The starting design was a 124-residue nanobody (VHH) modelled against a sequence from glutamate 5-kinase. Every structure and binding outcome here was computed, and none was measured.

Target sequence: MGMREELQAELSEAFDDPDGLADTVKPVAGSRTVKGGYDPEIGGTVPASTFHYAGRGVFGSYLAKEIDGSRIQTEDVKLLVLQNELLEGQAGAVTDVPAAPKIGDQVSGYRVLNVSEDPARATWTLQLRK

Starting nanobody: QVKLEESGGGLVQAGGSLRLSCAASERLSDDNAFAWFRQAPGAEREFVAVIFVGVDVAYYADSVKGRFTISRDNAKVTVYLQMNNLKREDTAVYFCAVSRRVRLFYSESNMDYWGQGTQVTVSS

Co-folded model of the target and the binder:
């Protein structure tokens, strides 16, 4: 088991632990509008669609010294998710295929402004704004 | 304490459909989840499906994917299980349950409230 898998297992355990993070873990739902139009690779028009994903995570705030009033604002929310727990799908059918969030996605009623990951690539950290 | 009351069980022929309902005694928190479990004679209680109260996200056991649909009402006090294309192996007592935690996987041991169960029998 490598470092990524060990960190993911440890954090998943903490997400389940009543003495750890369990009280703060929320369900997470994300979506991305994929615009339609002409696709020259298939030689035809594709319709607009919505890409969905879901998981769980911990919402937090930025530290006062992190807030600069421009890139990071006081109302911004930080969301921590495990990369192996954010999965493609929507209500009624979530798959086992991991999904990567992107800037511009809608997540739990917020717009994603930034996406970063830890050095082991075990987690996503999202900067969210209403 | 939340009380849960199932209804809608009965006898149905293989290939048929049935819709279960579960009413909670009070509106649940957005951080809660409604789940269905089932227990066949001589077996352990097994997970069937879960839906989160605060977001429209649902998960299913592999054995029921594509045949069962979990849903809940907008008042967040009733959960439903639509069961289509029923098979003899779906025969069980179906239990409604609530967890106060958001988990990746749900089992009998991590649910907080249980209903009394409703019998579903699939014949021939």
């Amino acid at each position: 088991m490598g470092m990524r898998e060990e960190l993911q297992a440890e954090l998943s355990e903490a997400f389940d632990d009543p003495d750890g993070l369990a009280d703060t873990v929320k369900p997470v739902a994300g979506s991305r509008t994929v615009k339609g139009g002409y696709d020259p690779e298939i030689g035809g028009t594709v319709p607009a669609s919505t890409f969905h994903y879901a998981g769980r995570g911990v919402f937090g705030s930025y530290l006062a010294k992190e807030i600069d009033g421009s890139r990071i604002q006081t109302e911004d929310v930080k969301l921590l998710v495990l990369q192996n727990e954010l999965l493609e799908g929507q209500a009624g059918a979530v798959t086992d295929v991991p999904a990567a969030p992107k800037i511009g996605d809608q997540v739990s009623g917020y717009r994603v402004l930034n996406v970063s990951e830890d050095p082991a690539r075990a987690t996503w950290t999202l900067q969210l704004r209403k | 304490q939340v009380k849960l009351e199932e209804s809608g069980g009965g006898l149905v022929q293989a290939g048929g459909s049935l819709r279960l309902s579960c009413a909670a005694s009070e509106r649940l928190s957005d951080d809660n989840a409604f789940a269905w479990f089932r227990q066949a004679p001589g077996a352990e209680r097994e997970f069937v499906a879960v839906i989160f109260v605060g977001v429209d996200v649902a998960y299913y056991a592999d054995s029921v994917k594509g045949r069962f649909t979990i849903s809940r009402d907008n008042a967040k006090v009733t959960v439903y299980l639509q069961m289509n294309n029923l098979k003899r192996e779906d025969t069980a007592v179906y239990f409604c349950a609530v967890s106060r935690r958001v988990r990746l996987f749900y089992s009998e041991s991590n649910m907080d409230y249980w209903g009394q169960g409703t019998q579903v029998t699939v014949s021939s």

Residues were numbered sequentially along each chain, not by an antibody scheme. The nanobody sat on the target mainly through CDR2 and CDR3. CDR2 covered a largely nonpolar patch formed by target Pro27, Ala54 and Val94, and its backbone hydrogen-bonded to that of target Ala91. CDR3 lay across target Arg56 and reached the acidic Asp16, Asp23 and Glu85. From CDR1, Asp31 formed a salt bridge with target Lys26. This design was the first baseline, meaning the best design so far, on which each mutant was built.

V102P changed a CDR3 valine that rested against target Val25, Lys26, Pro27 and Arg56, and whose backbone hydrogen-bonded to Arg56. The V102P variant was predicted to be a far weaker binder than the baseline. It could not be placed reliably on the target. Proline restricts the backbone and lacks an amide hydrogen, so it may have distorted this closely fitted stretch.

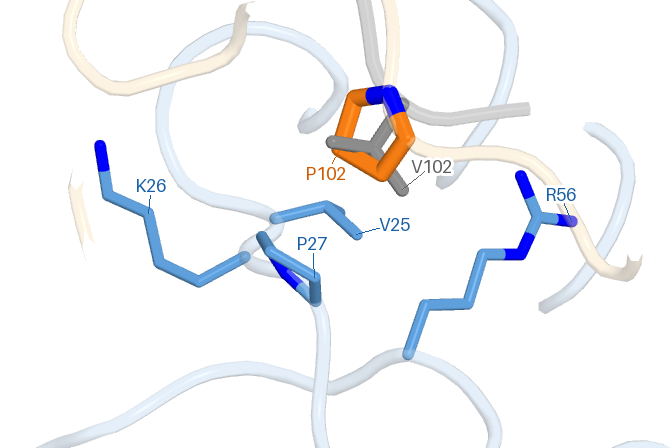
V102P with the old side chain in gray, the new one in orange, and target Val25, Lys26, Pro27 and Arg56 in blue. In every panel, a dashed line is a polar contact in that particular model; the text follows the consensus of the predictions, so the two can differ.

S99A removed the hydroxyl from a CDR3 serine that had no consistent contact with the target. When placed in the baseline, it shifted predicted binding very unfavorably. The binding mode became uncertain, and target contacts did not explain why. The hydroxyl may have supported the loop from within.

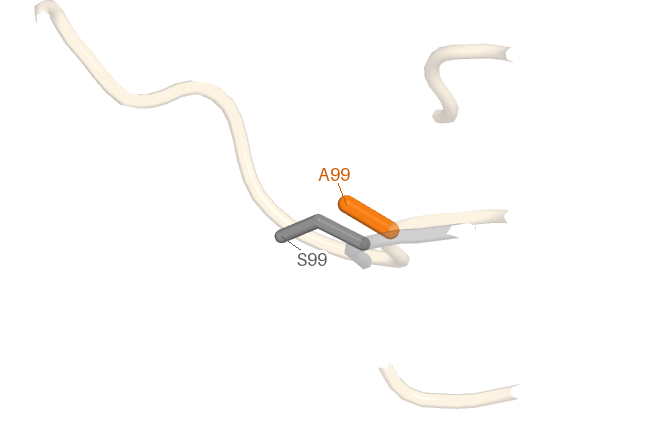
S99A, with no target residue near enough to draw.

F52L replaced a CDR2 phenylalanine that leaned on target Pro27. The substitution was strongly unfavorable for modelled binding, and no dependable complex emerged. Leucine is hydrophobic too, which suggested that the size or flat face of the ring mattered.

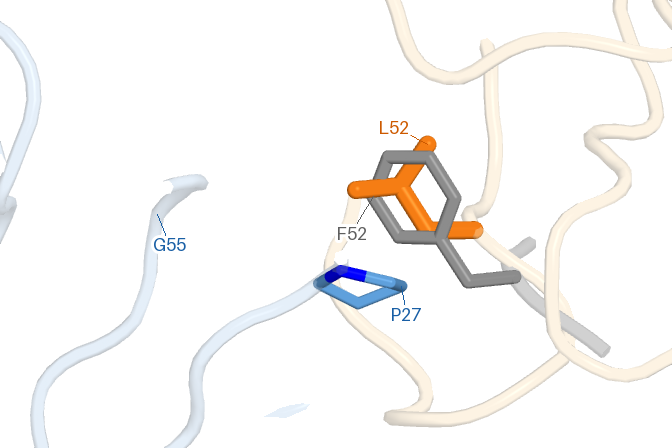
F52L beside target Pro27 and Gly55.

R101K exchanged a CDR3 arginine that lay against target Ala22 and formed a salt bridge with Asp23, both in a helix. For R101K, predicted binding was much lower, with no well-defined placement. Lysine kept the charge, so the site probably also depended on arginine's reach or its broad, hydrogen-bonding guanidinium group.

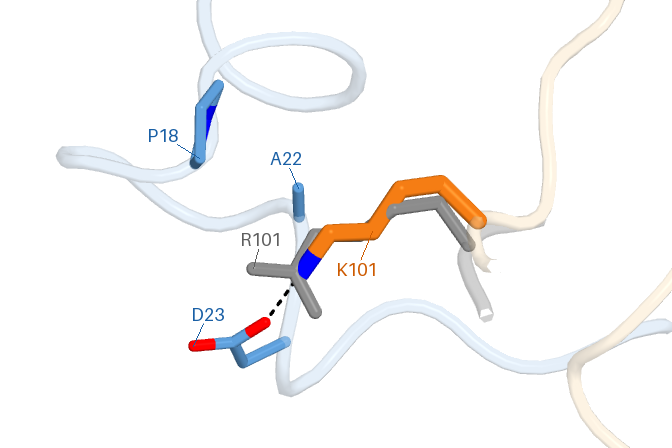
R101K with target Pro18, Ala22 and Asp23.

V102F put an aromatic ring in place of the binder valine nestled among target Val25, Lys26, Pro27 and Arg56. This variant was computed to bind far more weakly than the baseline, and its contacts could not be read with confidence. Taken with V102P, it suggested a snug site suited to a compact side chain on an ordinary backbone.

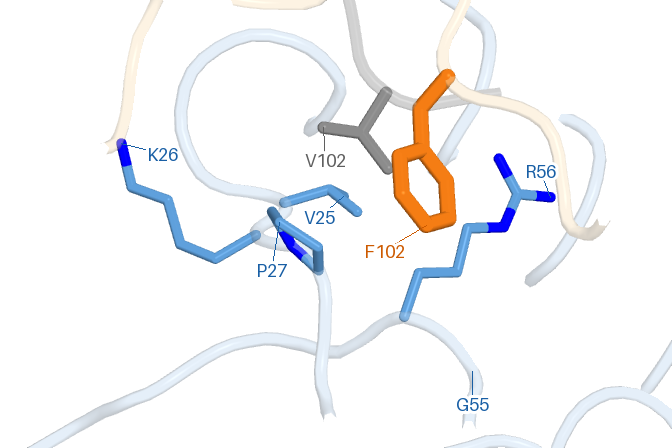
V102F among target Val25, Lys26, Pro27, Gly55 and Arg56.

V55T swapped a methyl for a hydroxyl on a CDR2 valine that touched target Pro27. Introduced into the baseline, it moved expected binding sharply in the unfavorable direction. The nanobody had no clear position on the target. Threonine has nearly the shape of valine, so polarity next to the proline ring was the likely cost.

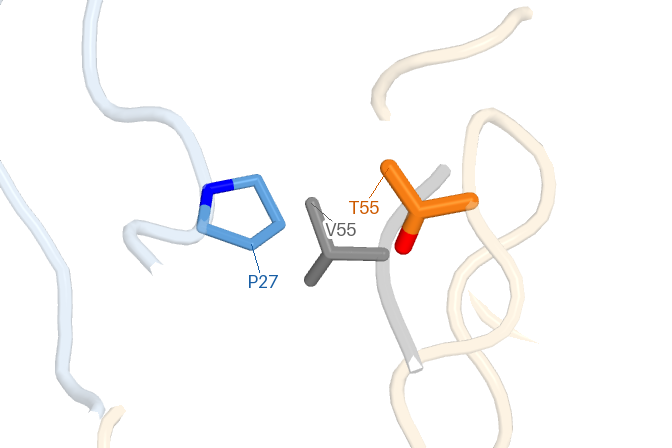
V55T next to target Pro27.

V57N placed an amide where a CDR2 valine had contacted target Ala54. It was highly unfavorable for predicted binding and gave no trustworthy arrangement of the two chains. Asparagine may have had to shed water against a nonpolar surface without finding hydrogen bonds in return.

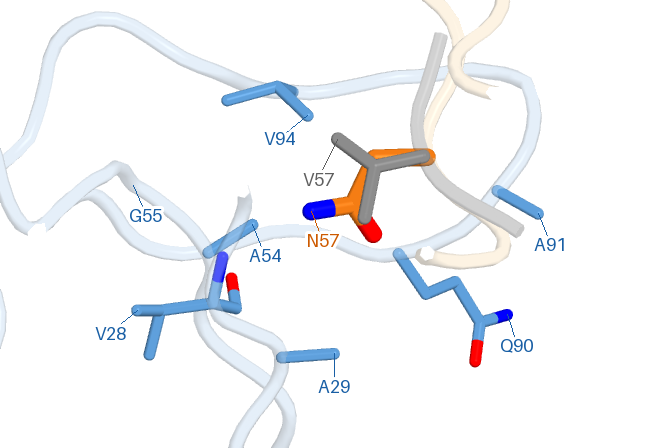
V57N laid onto the earlier design's pose, with target Val28, Ala29, Ala54, Gly55, Gln90, Ala91 and Val94.

R103E reversed the charge of a CDR3 arginine that formed a salt bridge with target Asp16. For this mutant, modelled binding was far lower, and the starting design remained the baseline. The complex was too uncertain to inspect, but turning an attractive charge pair into a repulsive one was a plausible cause.

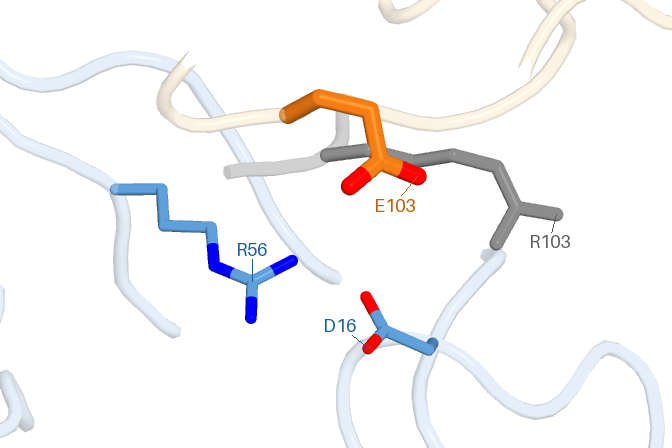
R103E with target Asp16 and Arg56.

V57W put a large indole in place of the binder valine on target Ala54. The V57W variant was predicted to be a stronger binder than the baseline and was carried forward. Trp57 kept the Ala54 contact and extended over target Gly55 and Val94. Binder Val55 reached target Ala29, and binder Ala58 gained backbone-to-backbone hydrogen bonds with target Gly92 and Val94, although framework Tyr60 left Gly92. The small alanine and glycine probably offered room for a broad ring, which may have helped seat CDR2 against the target loop.

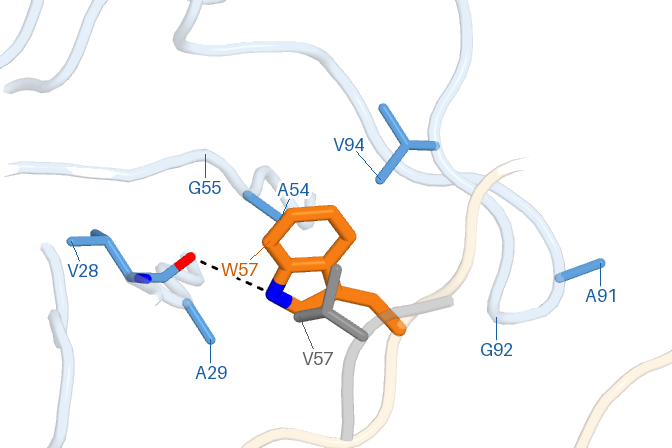
V57W with target Val28, Ala29, Ala54, Gly55, Ala91, Gly92 and Val94.

V55T and W57I were made together. Binder Val55 had touched target Pro27 and Ala29, while Trp57 had covered target Ala54, Gly55 and Val94. When placed in the baseline, the pair shifted computed binding very unfavorably. Thr55 only grazed Pro27, and Ile57 moved over to target Pro27, Val28 and Ala29. Binder Ala58 lost its hydrogen bond to Val94, while Tyr60 returned to target Gly92. Added polarity and loss of the ring could both have contributed, and their shares were not separable.

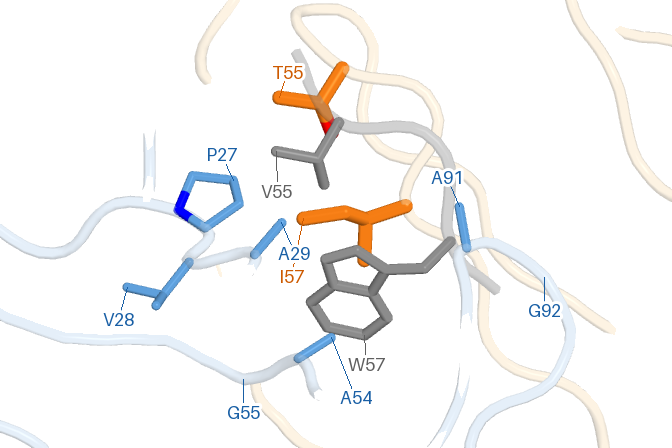
W57I and V55T with target Pro27, Val28, Ala29, Ala54, Gly55, Ala91 and Gly92.

R101L made a hydrophobic residue of the binder arginine that contacted target Ala22 and paired with Asp23. It was strongly unfavorable for predicted binding. Leu101 settled against target Pro18 and Ala22, but the salt bridge was gone. Farther away, binder Val55 lost target Ala29, Ala58 lost its hydrogen bond to target Val94, and Tyr60 slid from target Ala93 to Gly92. Nonpolar contact apparently could not replace the arginine's pairing with Asp23.

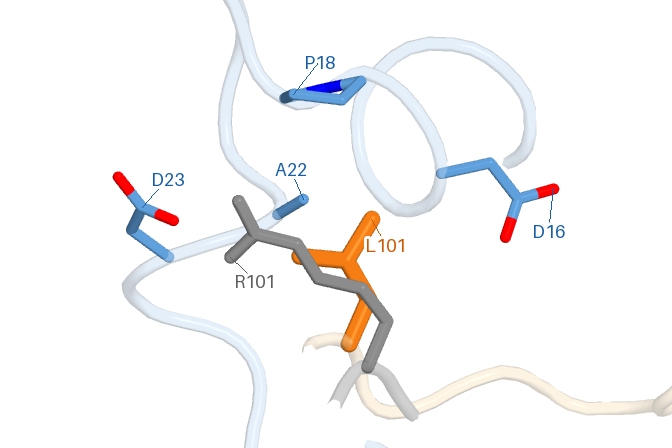
R101L near target Asp16, Pro18, Ala22 and Asp23.

F52W enlarged the CDR2 ring that rested on target Pro27. For F52W, predicted binding was higher, and it joined V57W in the baseline. Trp52 lay over target Ala54 and Gly55 instead of Pro27. Binder Val55 picked up target Val28, while Trp57 gave up target Val94. Since glycine leaves its backbone exposed, the wider flat ring may have fitted closely there, consistent with the poor result for leucine.

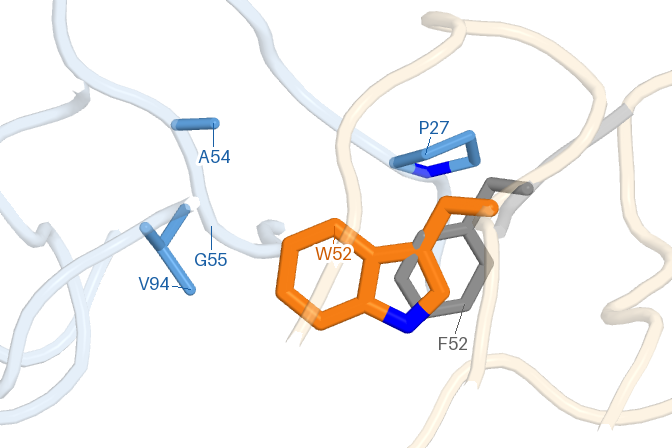
F52W with target Pro27, Ala54, Gly55 and Val94.

F34M changed a CDR1 phenylalanine that made no lasting contact with the target. The variant was about the same as the baseline in modelled binding and was not kept. Met34 also stayed out of the interface, although binder Trp57 regained target Val94. Methionine was presumably an adequate hydrophobic stand-in within the nanobody.

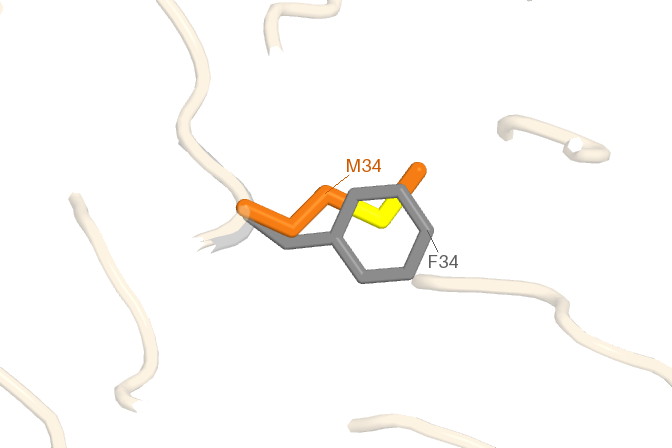
F34M, with no target residue within drawing distance.

R103G removed the binder side chain that paired with target Asp16. Placed in the baseline, it caused a large unfavorable shift in expected binding. Gly103 merely brushed target Asp16 and Arg56, and a new hydrogen bond from binder Tyr59 to target Asp96 did not compensate. Together with R103E, this pointed to the salt bridge, though glycine may also have loosened CDR3.

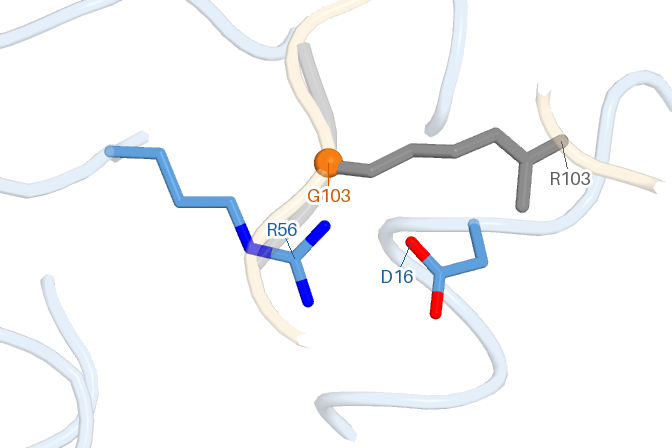
R103G beside target Asp16 and Arg56.

W57V and R101Y were combined in one mutant. In this baseline, binder Trp57 touched target His52, Ala54, Gly89, Gln90, Gly92 and Ala93, and binder Arg101 held target Ala22 and Asp23. The combination was very unfavorable for computed binding. Val57 reached only Ala54, and Tyr101 lay on target Pro18, Ala22 and Asp23 without a salt bridge. Binder Ala58 lost its backbone hydrogen bonds to the target, and Val55 lost target Val28. New contacts from binder Trp52, Tyr60 and Arg103 to target Pro27, Gly92 and the Asp16 backbone, respectively, did not make up for this. Both CDRs were probably weakened, but neither substitution could be blamed alone.

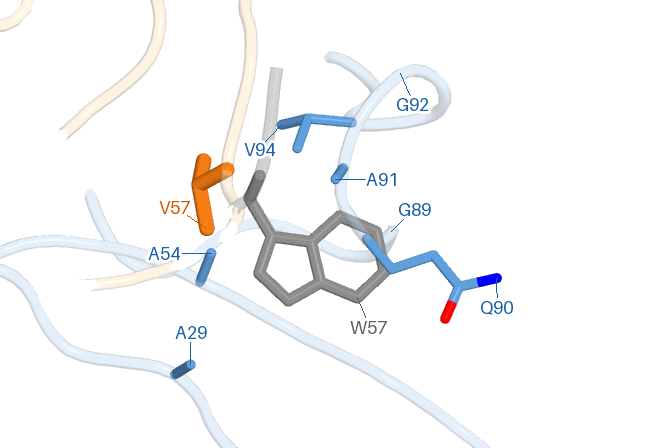
W57V with target Ala29, Ala54, Gly89, Gln90, Ala91, Gly92 and Val94.

Y59I and L104M changed a CDR2 tyrosine on target Val94 and a CDR3 leucine on target Glu85. For this pair, predicted binding was higher, and both entered the baseline. Ile59 kept the Val94 contact, while Met104 spanned target Arg56, Glu85 and Leu87. Binder Val102 lost target Val25. The longer, flexible methionine may have followed the surface better, and isoleucine may have suited the aliphatic Val94, but neither was tested separately.

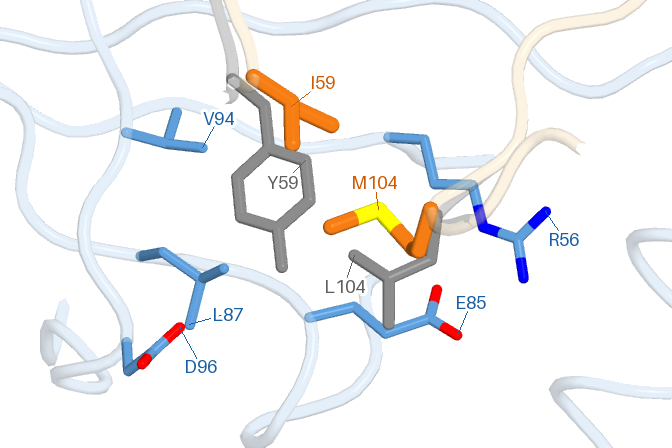
L104M and Y59I with target Arg56, Glu85, Leu87, Val94 and Asp96.

A58P replaced the CDR2 alanine whose backbone hydrogen-bonded to target Gly92 and Val94. The A58P variant was predicted to be a weaker binder than the baseline. Pro58 rested against target Ala91 and Val94 without those bonds, probably in part because proline has no amide hydrogen to donate. Binder Trp52 moved from target Ala54 to Pro27, and Trp57 traded target His52 for Leu87. Binder Asp56 gained target Ala91, while Asp31 lost its packing against target Lys26.

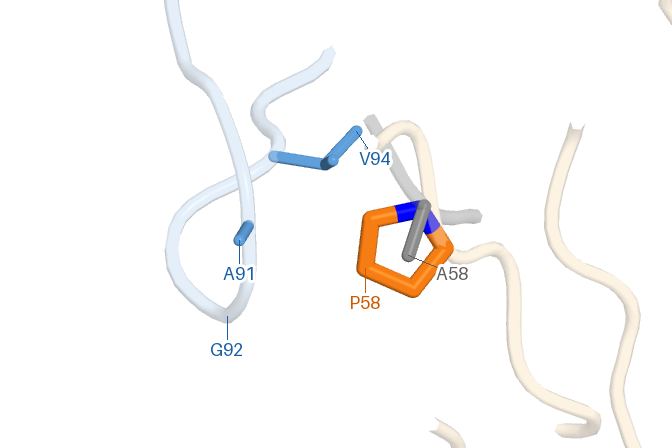
A58P with target Ala91, Gly92 and Val94.

D56T removed the charge from a CDR2 aspartate that by then only skimmed target Gly92. When placed in the baseline, it left modelled binding about where it was, and it was not adopted. Thr56 made the same glancing contact, suggesting that neither side chain contributed much.

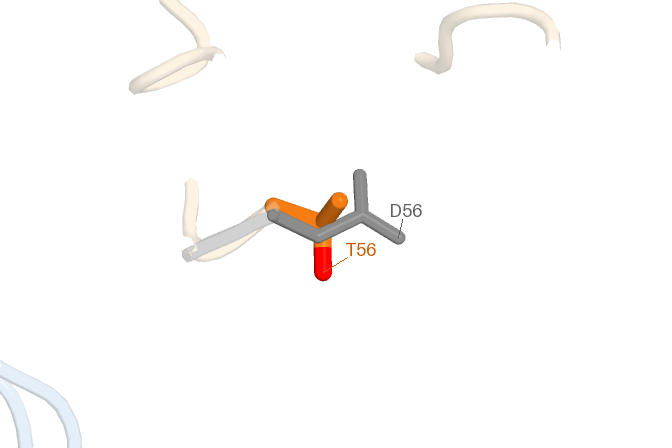
D56T, with no target residue close enough to appear.

The best design overall carried F52W, V57W, Y59I and L104M. It was predicted to bind far better than the starting nanobody, with a confidently modelled interface.

Final nanobody: QVKLEESGGGLVQAGGSLRLSCAASERLSDDNAFAWFRQAPGAEREFVAVIWVGVDWAIYADSVKGRFTISRDNAKVTVYLQMNNLKREDTAVYFCAVSRRVRMFYSESNMDYWGQGTQVTVSS

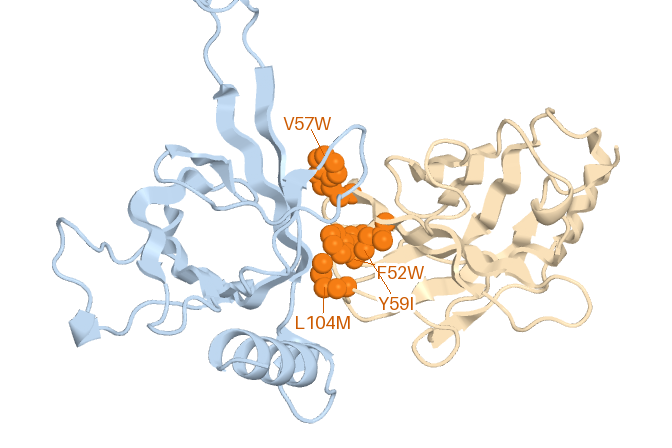
The whole final complex, with the target in pale blue, the binder in pale orange, and side chains that differ from the start as orange spheres.

The predictions favored a binder with broad nonpolar surfaces in CDR2. Tryptophans at binder positions 52 and 57 covered the patch around target Ala54 and the loop near Gly92, and valine at 55 suited the target strand from Pro27 to Ala29. Position 58 was best left able to pair its backbone with target Gly92 and Val94. Binder Ile59 and Met104 were favored as a pair, against target Val94 and the surface around Glu85, respectively.

In CDR3, the predictions favored arginines at 101 and 103, facing target Asp23 and Asp16, with a compact valine between them and serine retained at 99. Binder positions 34 and 56 each tolerated the one substitution tried. The changes to avoid were polar residues at 55 or 57, aliphatic residues in place of the rings at 52 or 57, proline at 58 or 102, bulk at 102, and loss of either arginine, even to lysine at 101.